# Side-chain choices in a minibinder against a DUF302 protein

The target is a bacterial DUF302 domain-containing protein.

Target sequence: MLFKLSTDKTVSAAAAALQVAVQANHFGVMQVHNLKETMTKKGVEFIPECLIFEVCQPQQAKKVLEQDMSISTALPCRISIYEEEGKTVLATLKPTTLLAMFNVPQLEVVARDVENTIVKIMKEAASN

The binder is a 63-residue minibinder with two helices.

Starting sequence: SNENEMSREELEEFLALVRRYRRRVEAEIRRGGGSEAARERREWQLRLLRWLERWTRRELRAQ

Folding the sequences together gives this model.
């Protein structure tokens, strides 16, 4: 289950806005991957722009990891920004979908809270 | 925000937890073994745990 938004911003402009929105909502940016650049360095032609933001809110990460450290294999949250049919798309795998796979009922509220904040962040980044 | 604040005691507990698991993952990497996919997952965990450890230390210094 994905959450997706489109924007008229370029990938570069959406990425700059996403950086600001992540920080404004008390998440940290752990890393940004430039997939086109990575593929080019490996000798693979990859035409579309695609950036992958790894974002984390440590307080929520604490709640998750205290319940089940194996969930560290699925963290941090990722937001992709890419070109699709002349538009820029922001997309994420829903935290509620992802965390449900671990069968820890205590995490339903945390997953919803993280998802609501990620959706807010993405909407802020996409808006003009 | 207030809902995201951690007390000094909560930060110290979190730091201890993250350090313990980081050291465990580092030891597993040094031992080697397992599939290539398992090694990559351990490297992913290590990157997350190191980032959380640095974040927690910064928060403790700011108090």

The target site combines helical residues, including Pro58, Gln59, Lys62, Met69 and Ser72, with strand residues such as Met30, Gln31 and Glu54 and neighboring loops. Every structure and outcome described here comes from computation, with no experimental measurement behind it. Each step makes substitutions in the current lead, the best design so far, which is initially the starting design.

## Step 1: N4Q and W55I

Problem: What follows from lengthening binder Asn4 to glutamine and replacing Trp55 with isoleucine?

Solution: The variant scores below the starting design, which stays. Originally, Asn4 makes a backbone hydrogen bond to target Gln59, and Trp55 covers target Pro58 and Gln59. Losing the broad ring may hurt, but the variant has no reliable pose to confirm this.

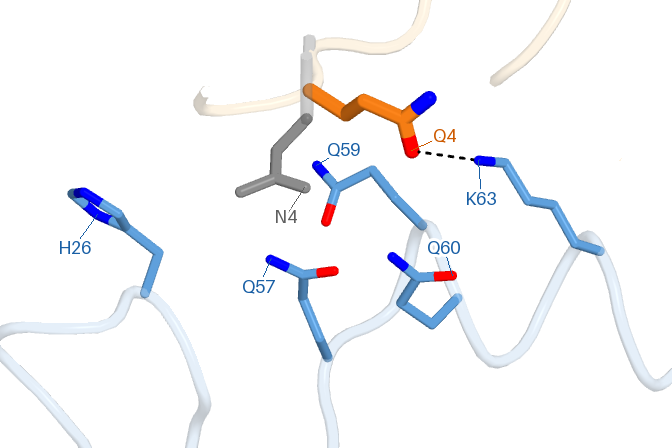
N4Q near target Gln57 and Gln59, with the old side chain gray, the new one orange and target residues blue. Dashes in these pictures mark polar contacts in a single prediction; the text counts only contacts that most of the models share.

## Step 2: N4Y, E10S and F14M

Problem: How do a loop tyrosine and two substitutions in the binder's first helix compare?

Solution: They score about level with the current lead and are not kept. Tyr4 meets target His26 and Gln57 but gives up the Gln59 bond. Met14 reaches target Pro58 as well as Lys62, which Ser10, like Glu10, only grazes. Binder Glu13 gains a salt bridge to target Lys62 but approaches the like-charged Glu66, so gains and losses may cancel.

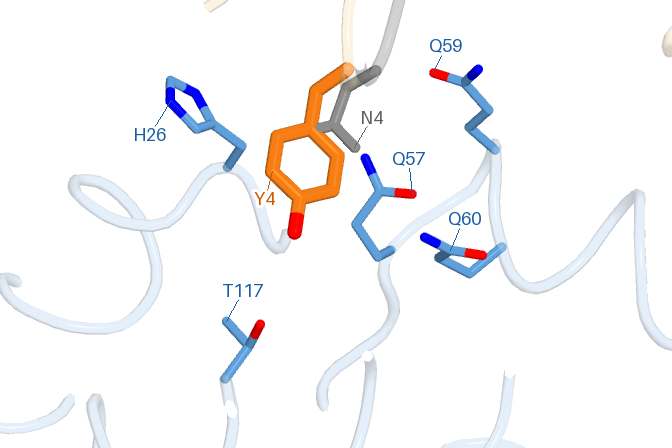
N4Y beside target His26, Gln57 and Gln59.

## Step 3: N4D and L17R

Problem: What happens when binder positions 4 and 17 become charged?

Solution: The pair underperforms in silico and is dropped. Asn4 lies against target Gln59 and Leu17 against target Met69, a nonpolar neighbor that may suit arginine poorly. The variant's placement is uncertain, and either charge could be responsible.

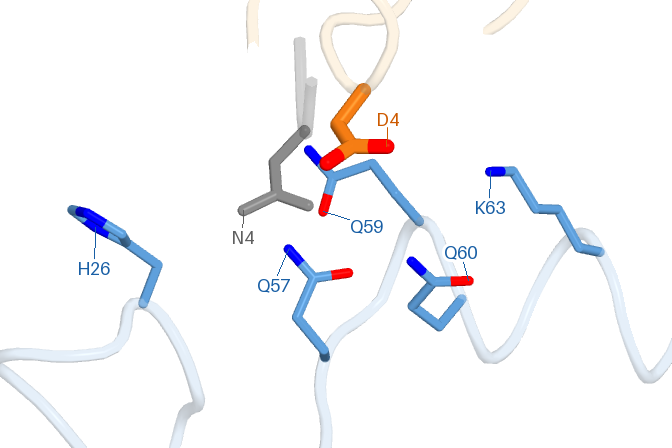
N4D near target Gln57, Gln59 and Gln60.

## Step 4: F14Y and Y21W

Problem: What comes of exchanging two aromatic residues on the binder's first helix?

Solution: This design outperforms the start in silico and becomes the current lead. Tyr14 keeps phenylalanine's contact with target Lys62, adds packing against Pro58 and hydrogen-bonds to that proline's backbone. Trp21 extends from target Met69 to Leu65 and Glu66. Both the added hydroxyl and the larger ring plausibly help.

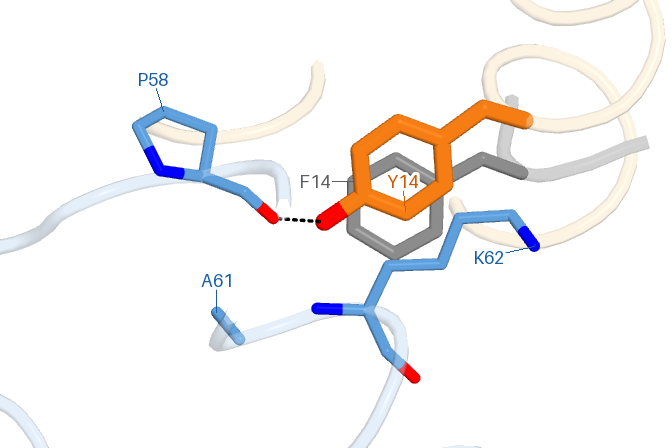
F14Y with target Pro58, Ala61 and Lys62.

## Step 5: L48M and L52Y

Problem: How does the binder's second helix respond to replacing two leucines?

Solution: It scores far below the current lead, so both leucines stay. Leu48 rests on target Ser72 and Leu75, and Leu52 on target Pro58 and Ala61. Tyrosine may be too bulky or polar there, although no dependable pose emerges to show it.

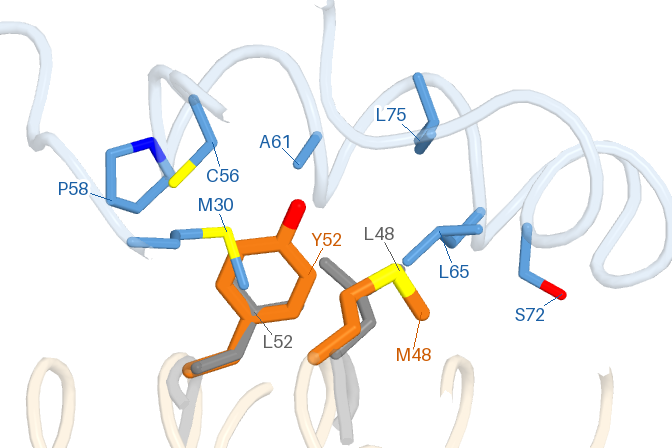
L52Y and L48M among target Pro58, Ala61, Ser72 and Leu75.

## Step 6: N4Y, L17F and T56I

Problem: Where do two new rings and an isoleucine leave the binder?

Solution: The variant scores above the current lead and replaces it. Tyr4 packs against target His26 and Gln57, this time retaining the backbone bond to Gln59. Phe17 spans target Leu65, Glu66 and Met69, where Leu17 reached only Glu66. Meanwhile Trp21 loses target Leu65 and Glu66, and Tyr14 its packing against target Pro58. Position 56 makes no lasting contact either way, so the rings are the likelier contributors.

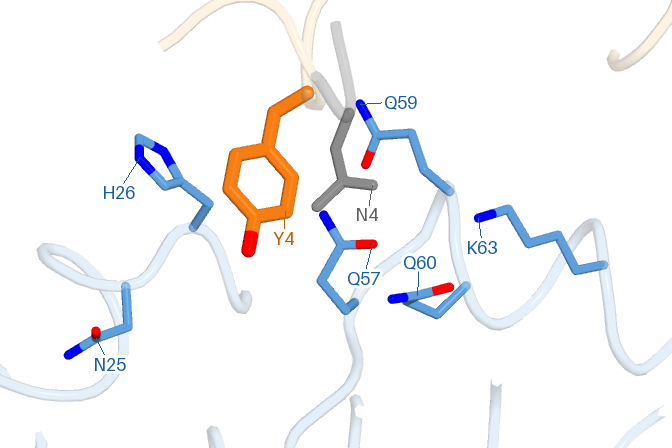
N4Y alongside target His26, Gln57 and Gln59.

## Step 7: Y14K, L49H and W55F

Problem: What is the effect of lysine, histidine and phenylalanine at these binder positions?

Solution: The design underperforms heavily in silico and is discarded, with no trustworthy pose. In the current lead, Tyr14 hydrogen-bonds to the backbone of target Pro58 and Lys62, Trp55 covers target Pro58 and Gln59, and Leu49 has no stable partner. Lysine removes a ring and might also repel target Lys62.

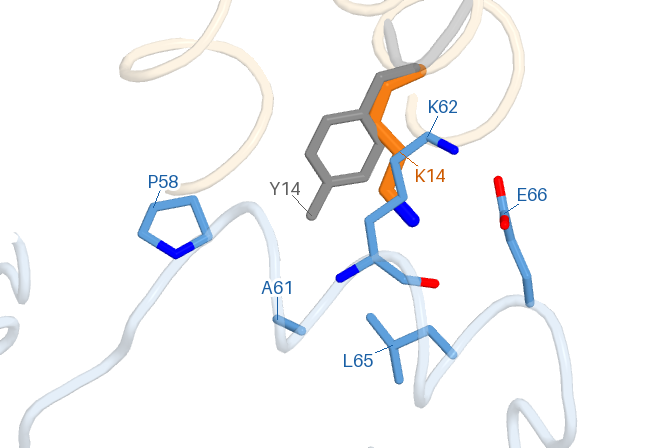
Y14K overlaid on the earlier design's pose, near target Pro58 and Lys62.

## Step 8: M6Y, Q45W and W51I

Problem: How does the binder fare with rings added at 6 and 45 and removed at 51?

Solution: It scores far below the current lead, which stands. The substitutions replace Met6 against target Gln59 and Lys62, Gln45 with its hydrogen bond to target Ser72, and Trp51 across target Gly28, Met30, Cys56 and Pro58. Isoleucine probably cannot cover that last patch, but the new contacts are unresolved.

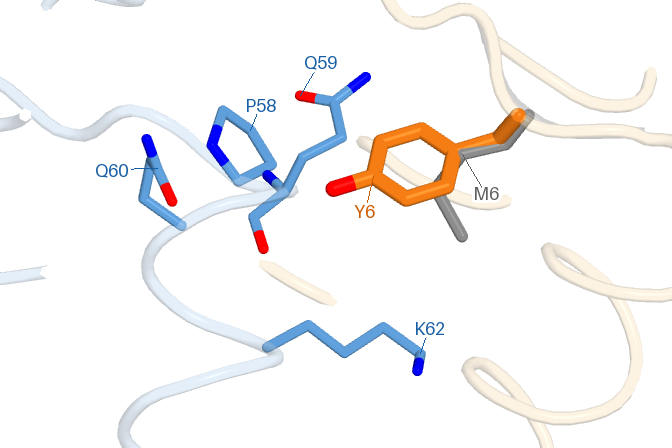
M6Y overlaid on the earlier design's pose, near target Gln59 and Lys62.

## Step 9: Y14H, R47L and W51S

Problem: What do three smaller binder side chains do?

Solution: They underperform by a wide margin in silico and are rejected. Arg47 lies along target Met30, hydrogen-bonds to Gln31 and forms a salt bridge with Glu54. Leucine cannot make those polar links, serine lacks Trp51's surface, and histidine may not reach Tyr14's backbone partners. No reliable pose is found, and the effects cannot be separated.

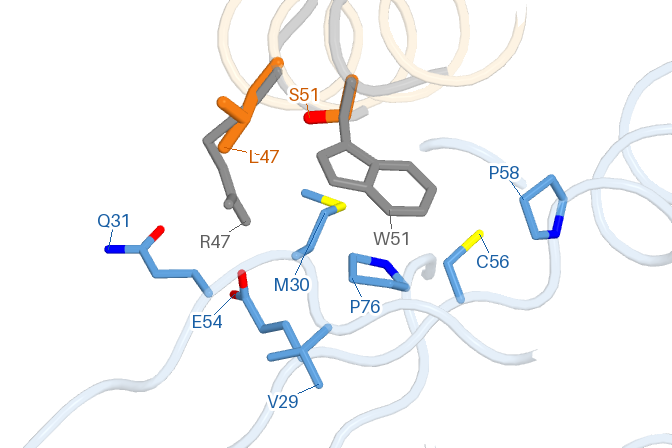
W51S and R47L overlaid on the earlier design's pose, near target Met30, Glu54 and Cys56.

## Step 10: M6A and R47N

Problem: What results from shortening binder Met6 and Arg47?

Solution: The pair scores far below the current lead and is not retained. Ala6 loses target Lys62 and only brushes Gln59. Asn47 hardly reaches target Met30 and loses the links to Gln31 and Glu54. Binder Glu3 gains a hydrogen bond to target Gln60 but nears target Asp113, a possible repulsion.

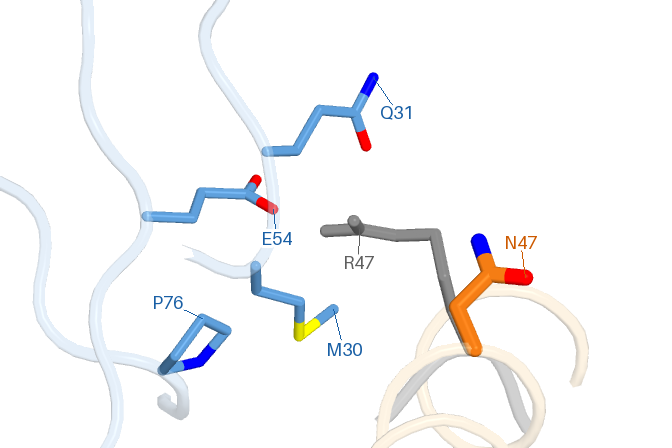
R47N with target Met30, Gln31 and Glu54.

## Step 11: E3P and R47N

Problem: How does the same asparagine fare alongside a proline in the binder's opening loop?

Solution: The result is roughly a tie in silico, and the current lead stays. Asn47 again loses arginine's polar links, and Pro3 only skims target His26. However, binder Asn2, Tyr4 and Leu48 gain packing against target His26, Gln60 and Met30, respectively. These gains may compensate, or the drop in step 10 may owe more to M6A in that loop.

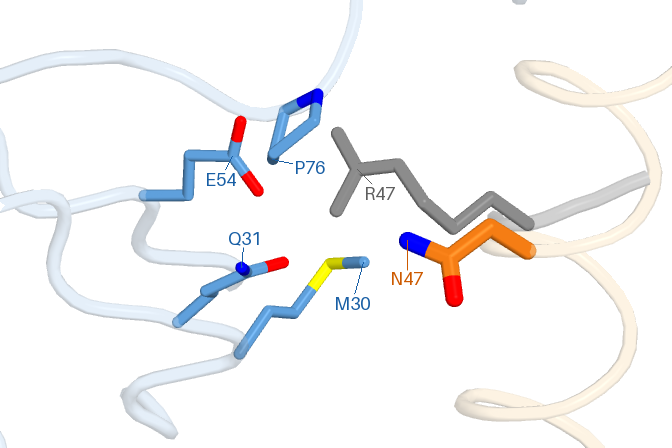
R47N near target Met30, Glu54 and Pro76.

## Step 12: Y14I, F17M and L52F

Problem: What if the binder's first helix gives up two rings and its second gains one?

Solution: The variant underperforms badly in silico and is set aside. Isoleucine cannot supply Tyr14's hydroxyl, methionine may cover target Leu65, Glu66 and Met69 less well than Phe17, and Phe52 may crowd target Pro58. Without a credible pose, these remain inferences.

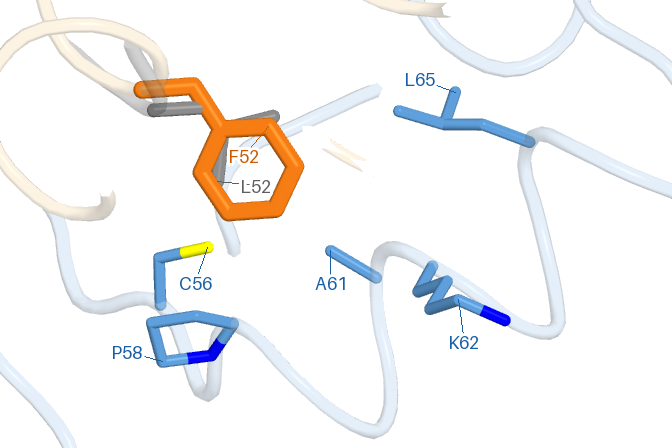
L52F overlaid on the earlier design's pose, near target Pro58 and Ala61.

## Step 13: R47K, L49S and L52Y

Problem: How do these three substitutions in the binder's second helix compare?

Solution: Together they score far below the current lead and are dropped. Lysine keeps Arg47's charge, suited to target Glu54, and Leu49 has no persistent contact to lose. Although the placement is uncertain, suspicion falls on position 52 beside target Pro58: every variant with a ring there fares poorly, always alongside other substitutions.

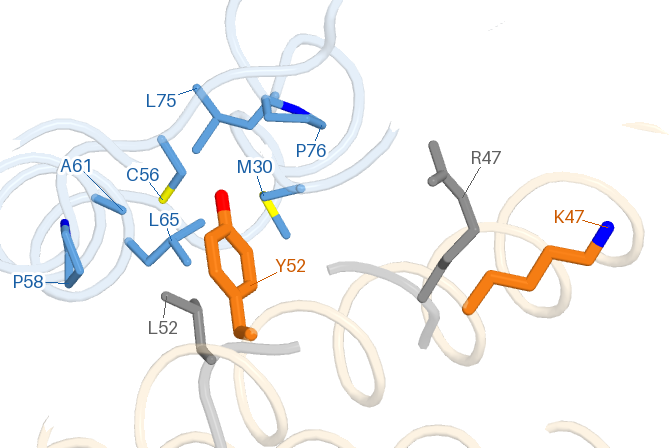
L52Y and R47K among target Met30, Pro58 and Ala61.

## Step 14: Y4N, Y14F and W21Y

Problem: What happens when three binder positions return to their starting residues?

Solution: The design underperforms sharply in silico, leaving the current lead in place. Asn4 keeps the backbone bond to target Gln59 but loses His26 and Gln57. Phe14 still touches target Lys62 without bonding to the backbone, and Tyr21 still meets target Met69. The lost contacts point toward positions 4 and 14.

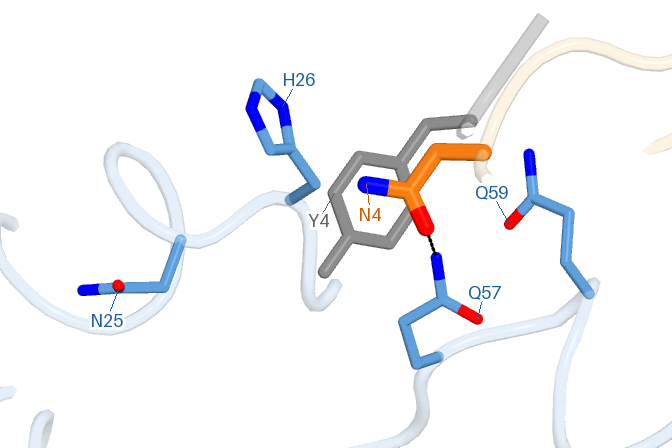
Y4N beside target His26, Gln57 and Gln59.

## Step 15: S35G and R54Q

Problem: What do a loop glycine and a helix glutamine do for the binder?

Solution: The variant scores about the same as the current lead and is not adopted. Neither position engages the target consistently before or after, which probably explains the tolerance.

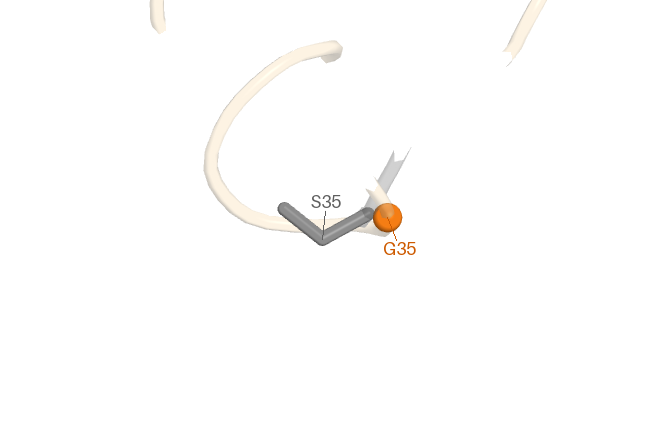
S35G, with no target residue close enough to draw.

## Step 16: E3P, E5H and M6A

Problem: What follows from three substitutions in the binder's opening loop?

Solution: This variant outperforms the current lead in silico and takes its place. Pro3 and Asn2 settle against target His26, Tyr4 adds target Gln60, and Tyr14 regains packing against target Pro58. Target Gln59 loses Tyr4's backbone bond, Trp55's packing and Glu5's faint touch, and Ala6 only grazes it, leaving target Lys62. Proline may favor a loop shape that makes Met6 dispensable.

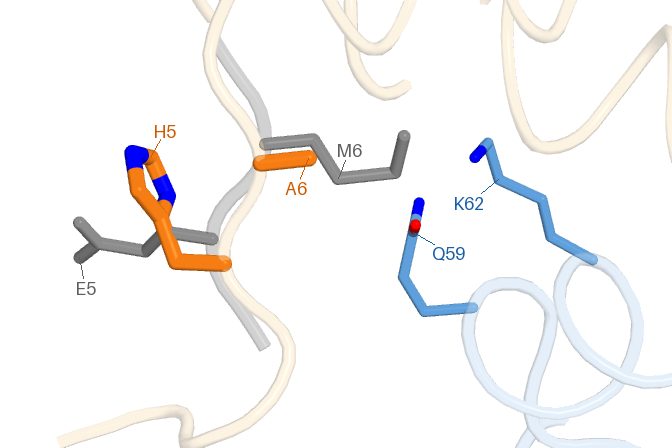
M6A and E5H near target Gln59 and Lys62.

## Step 17: S1A, Y14F and R47E

Problem: How does the binder respond to removing two hydroxyls and reversing a charge?

Solution: It scores far below the current lead, which is kept. Phe14 still packs against target Pro58 and Lys62 but cannot hydrogen-bond to their backbone. Glu47 keeps target Met30, loses the links to Gln31 and Glu54, and may repel the latter. Ala1, like Ser1, only brushes target His26 and probably matters least.

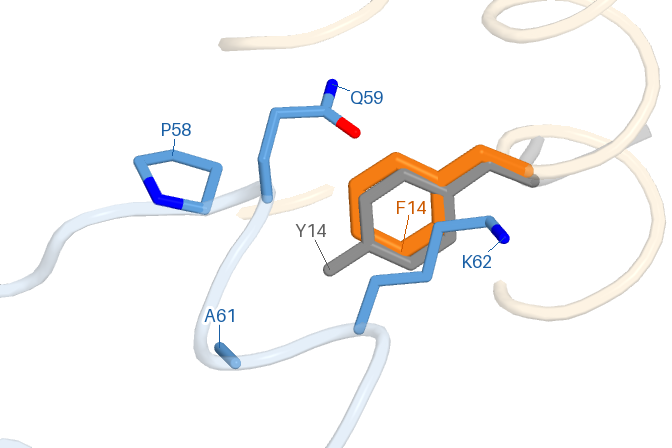
Y14F with target Pro58, Ala61 and Lys62.

## Step 18: Y4N, Y14F and W21Y

Problem: How do the substitutions of step 14 fare with the binder's altered loop?

Solution: Again they underperform greatly in silico and are discarded, now without a reliable pose. Tyr4 spans target His26, Gln57, Gln59 and Gln60, probably too broad a surface for asparagine. Tyr14's hydroxyl also goes, and the ring facing target Met69 shrinks.

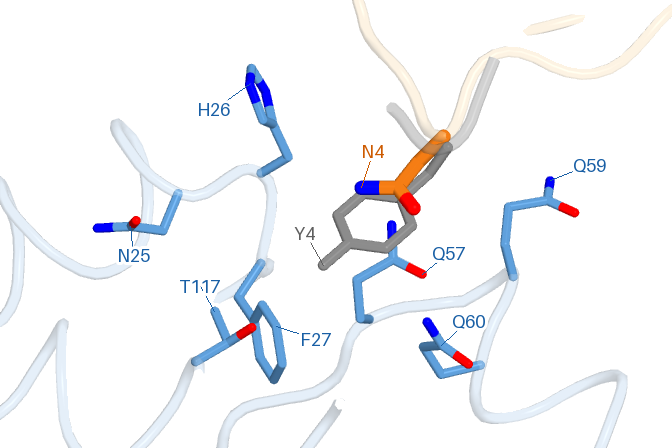
Y4N near target His26, Gln57, Gln59 and Gln60.

## Step 19: Y4N, F17L and W21Y

Problem: What if binder positions 4, 17 and 21 revert while Tyr14 stays?

Solution: The variant scores far below the current lead and is rejected. Asn4 only skims the surface, and Asn2 and Pro3 leave target His26. Leu17 loses target Leu65 and Met69 and scarcely meets Glu66, while Arg47 loses target Met30. Tyr21 keeps target Met69 and adds packing and a hydrogen bond to Leu65's backbone, apparently too little to compensate.

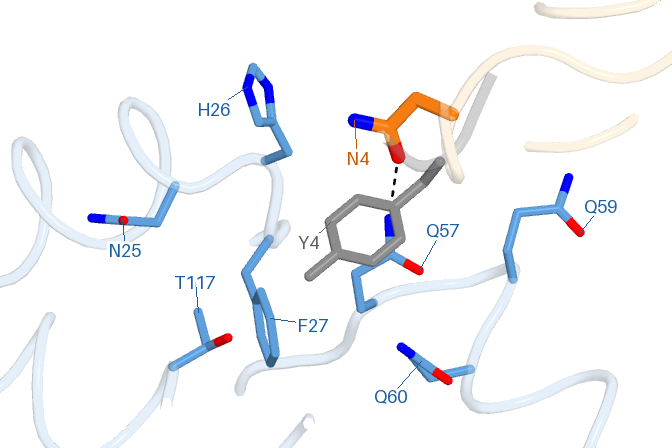
Y4N among target His26, Phe27, Gln57 and Gln59.

## The resulting design

The overall best is the design from step 16, which scores far above the start. It carries E3P, N4Y, E5H, M6A, F14Y, L17F, Y21W and T56I, and its interface is predicted with confidence.

Final sequence: SNPYHASREELEEYLAFVRRWRRRVEAEIRRGGGSEAARERREWQLRLLRWLERWIRRELRAQ

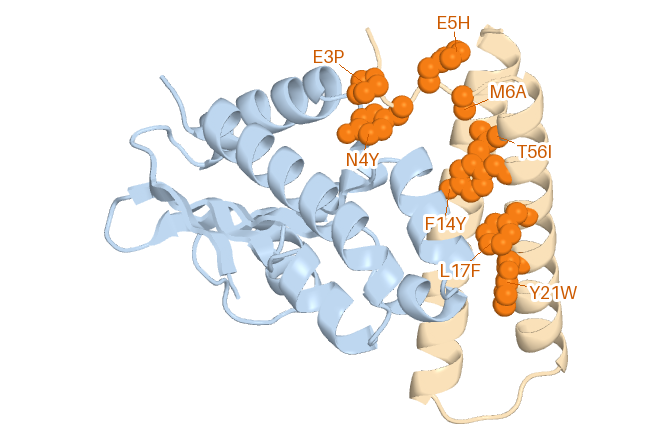
The final complex, with the target pale blue, the binder pale orange and side chains that differ from the start as orange spheres.

## What this target wants from a binder

The predictions favor broad aromatic coverage with well-placed hydrogen bonds, although no substitution is tested alone. In the binder's loop, they favor Asn2 and Pro3 against target His26, with Tyr4 extending to target Gln57, Gln59 and Gln60. On the first helix, they favor Tyr14 bonding to the backbone of target Pro58 and Lys62, with Phe17 and Trp21 around target Met69.

On the second helix, the favored designs keep Trp51 and Trp55 over target Gly28 and Pro58, leucines at 48 and 52, and Gln45 bonded to target Ser72. Arg41 and Trp44 rest on target Thr73. Arg47 complements target Gln31 and Glu54, though asparagine is tolerated alongside Pro3.

The predictions disfavor combinations that put a ring at binder position 52, shrink either Trp51 or Trp55, replace Tyr14 or place a negative charge at 47. Positions 35 and 54, which lack steady target contacts, appear freer to vary.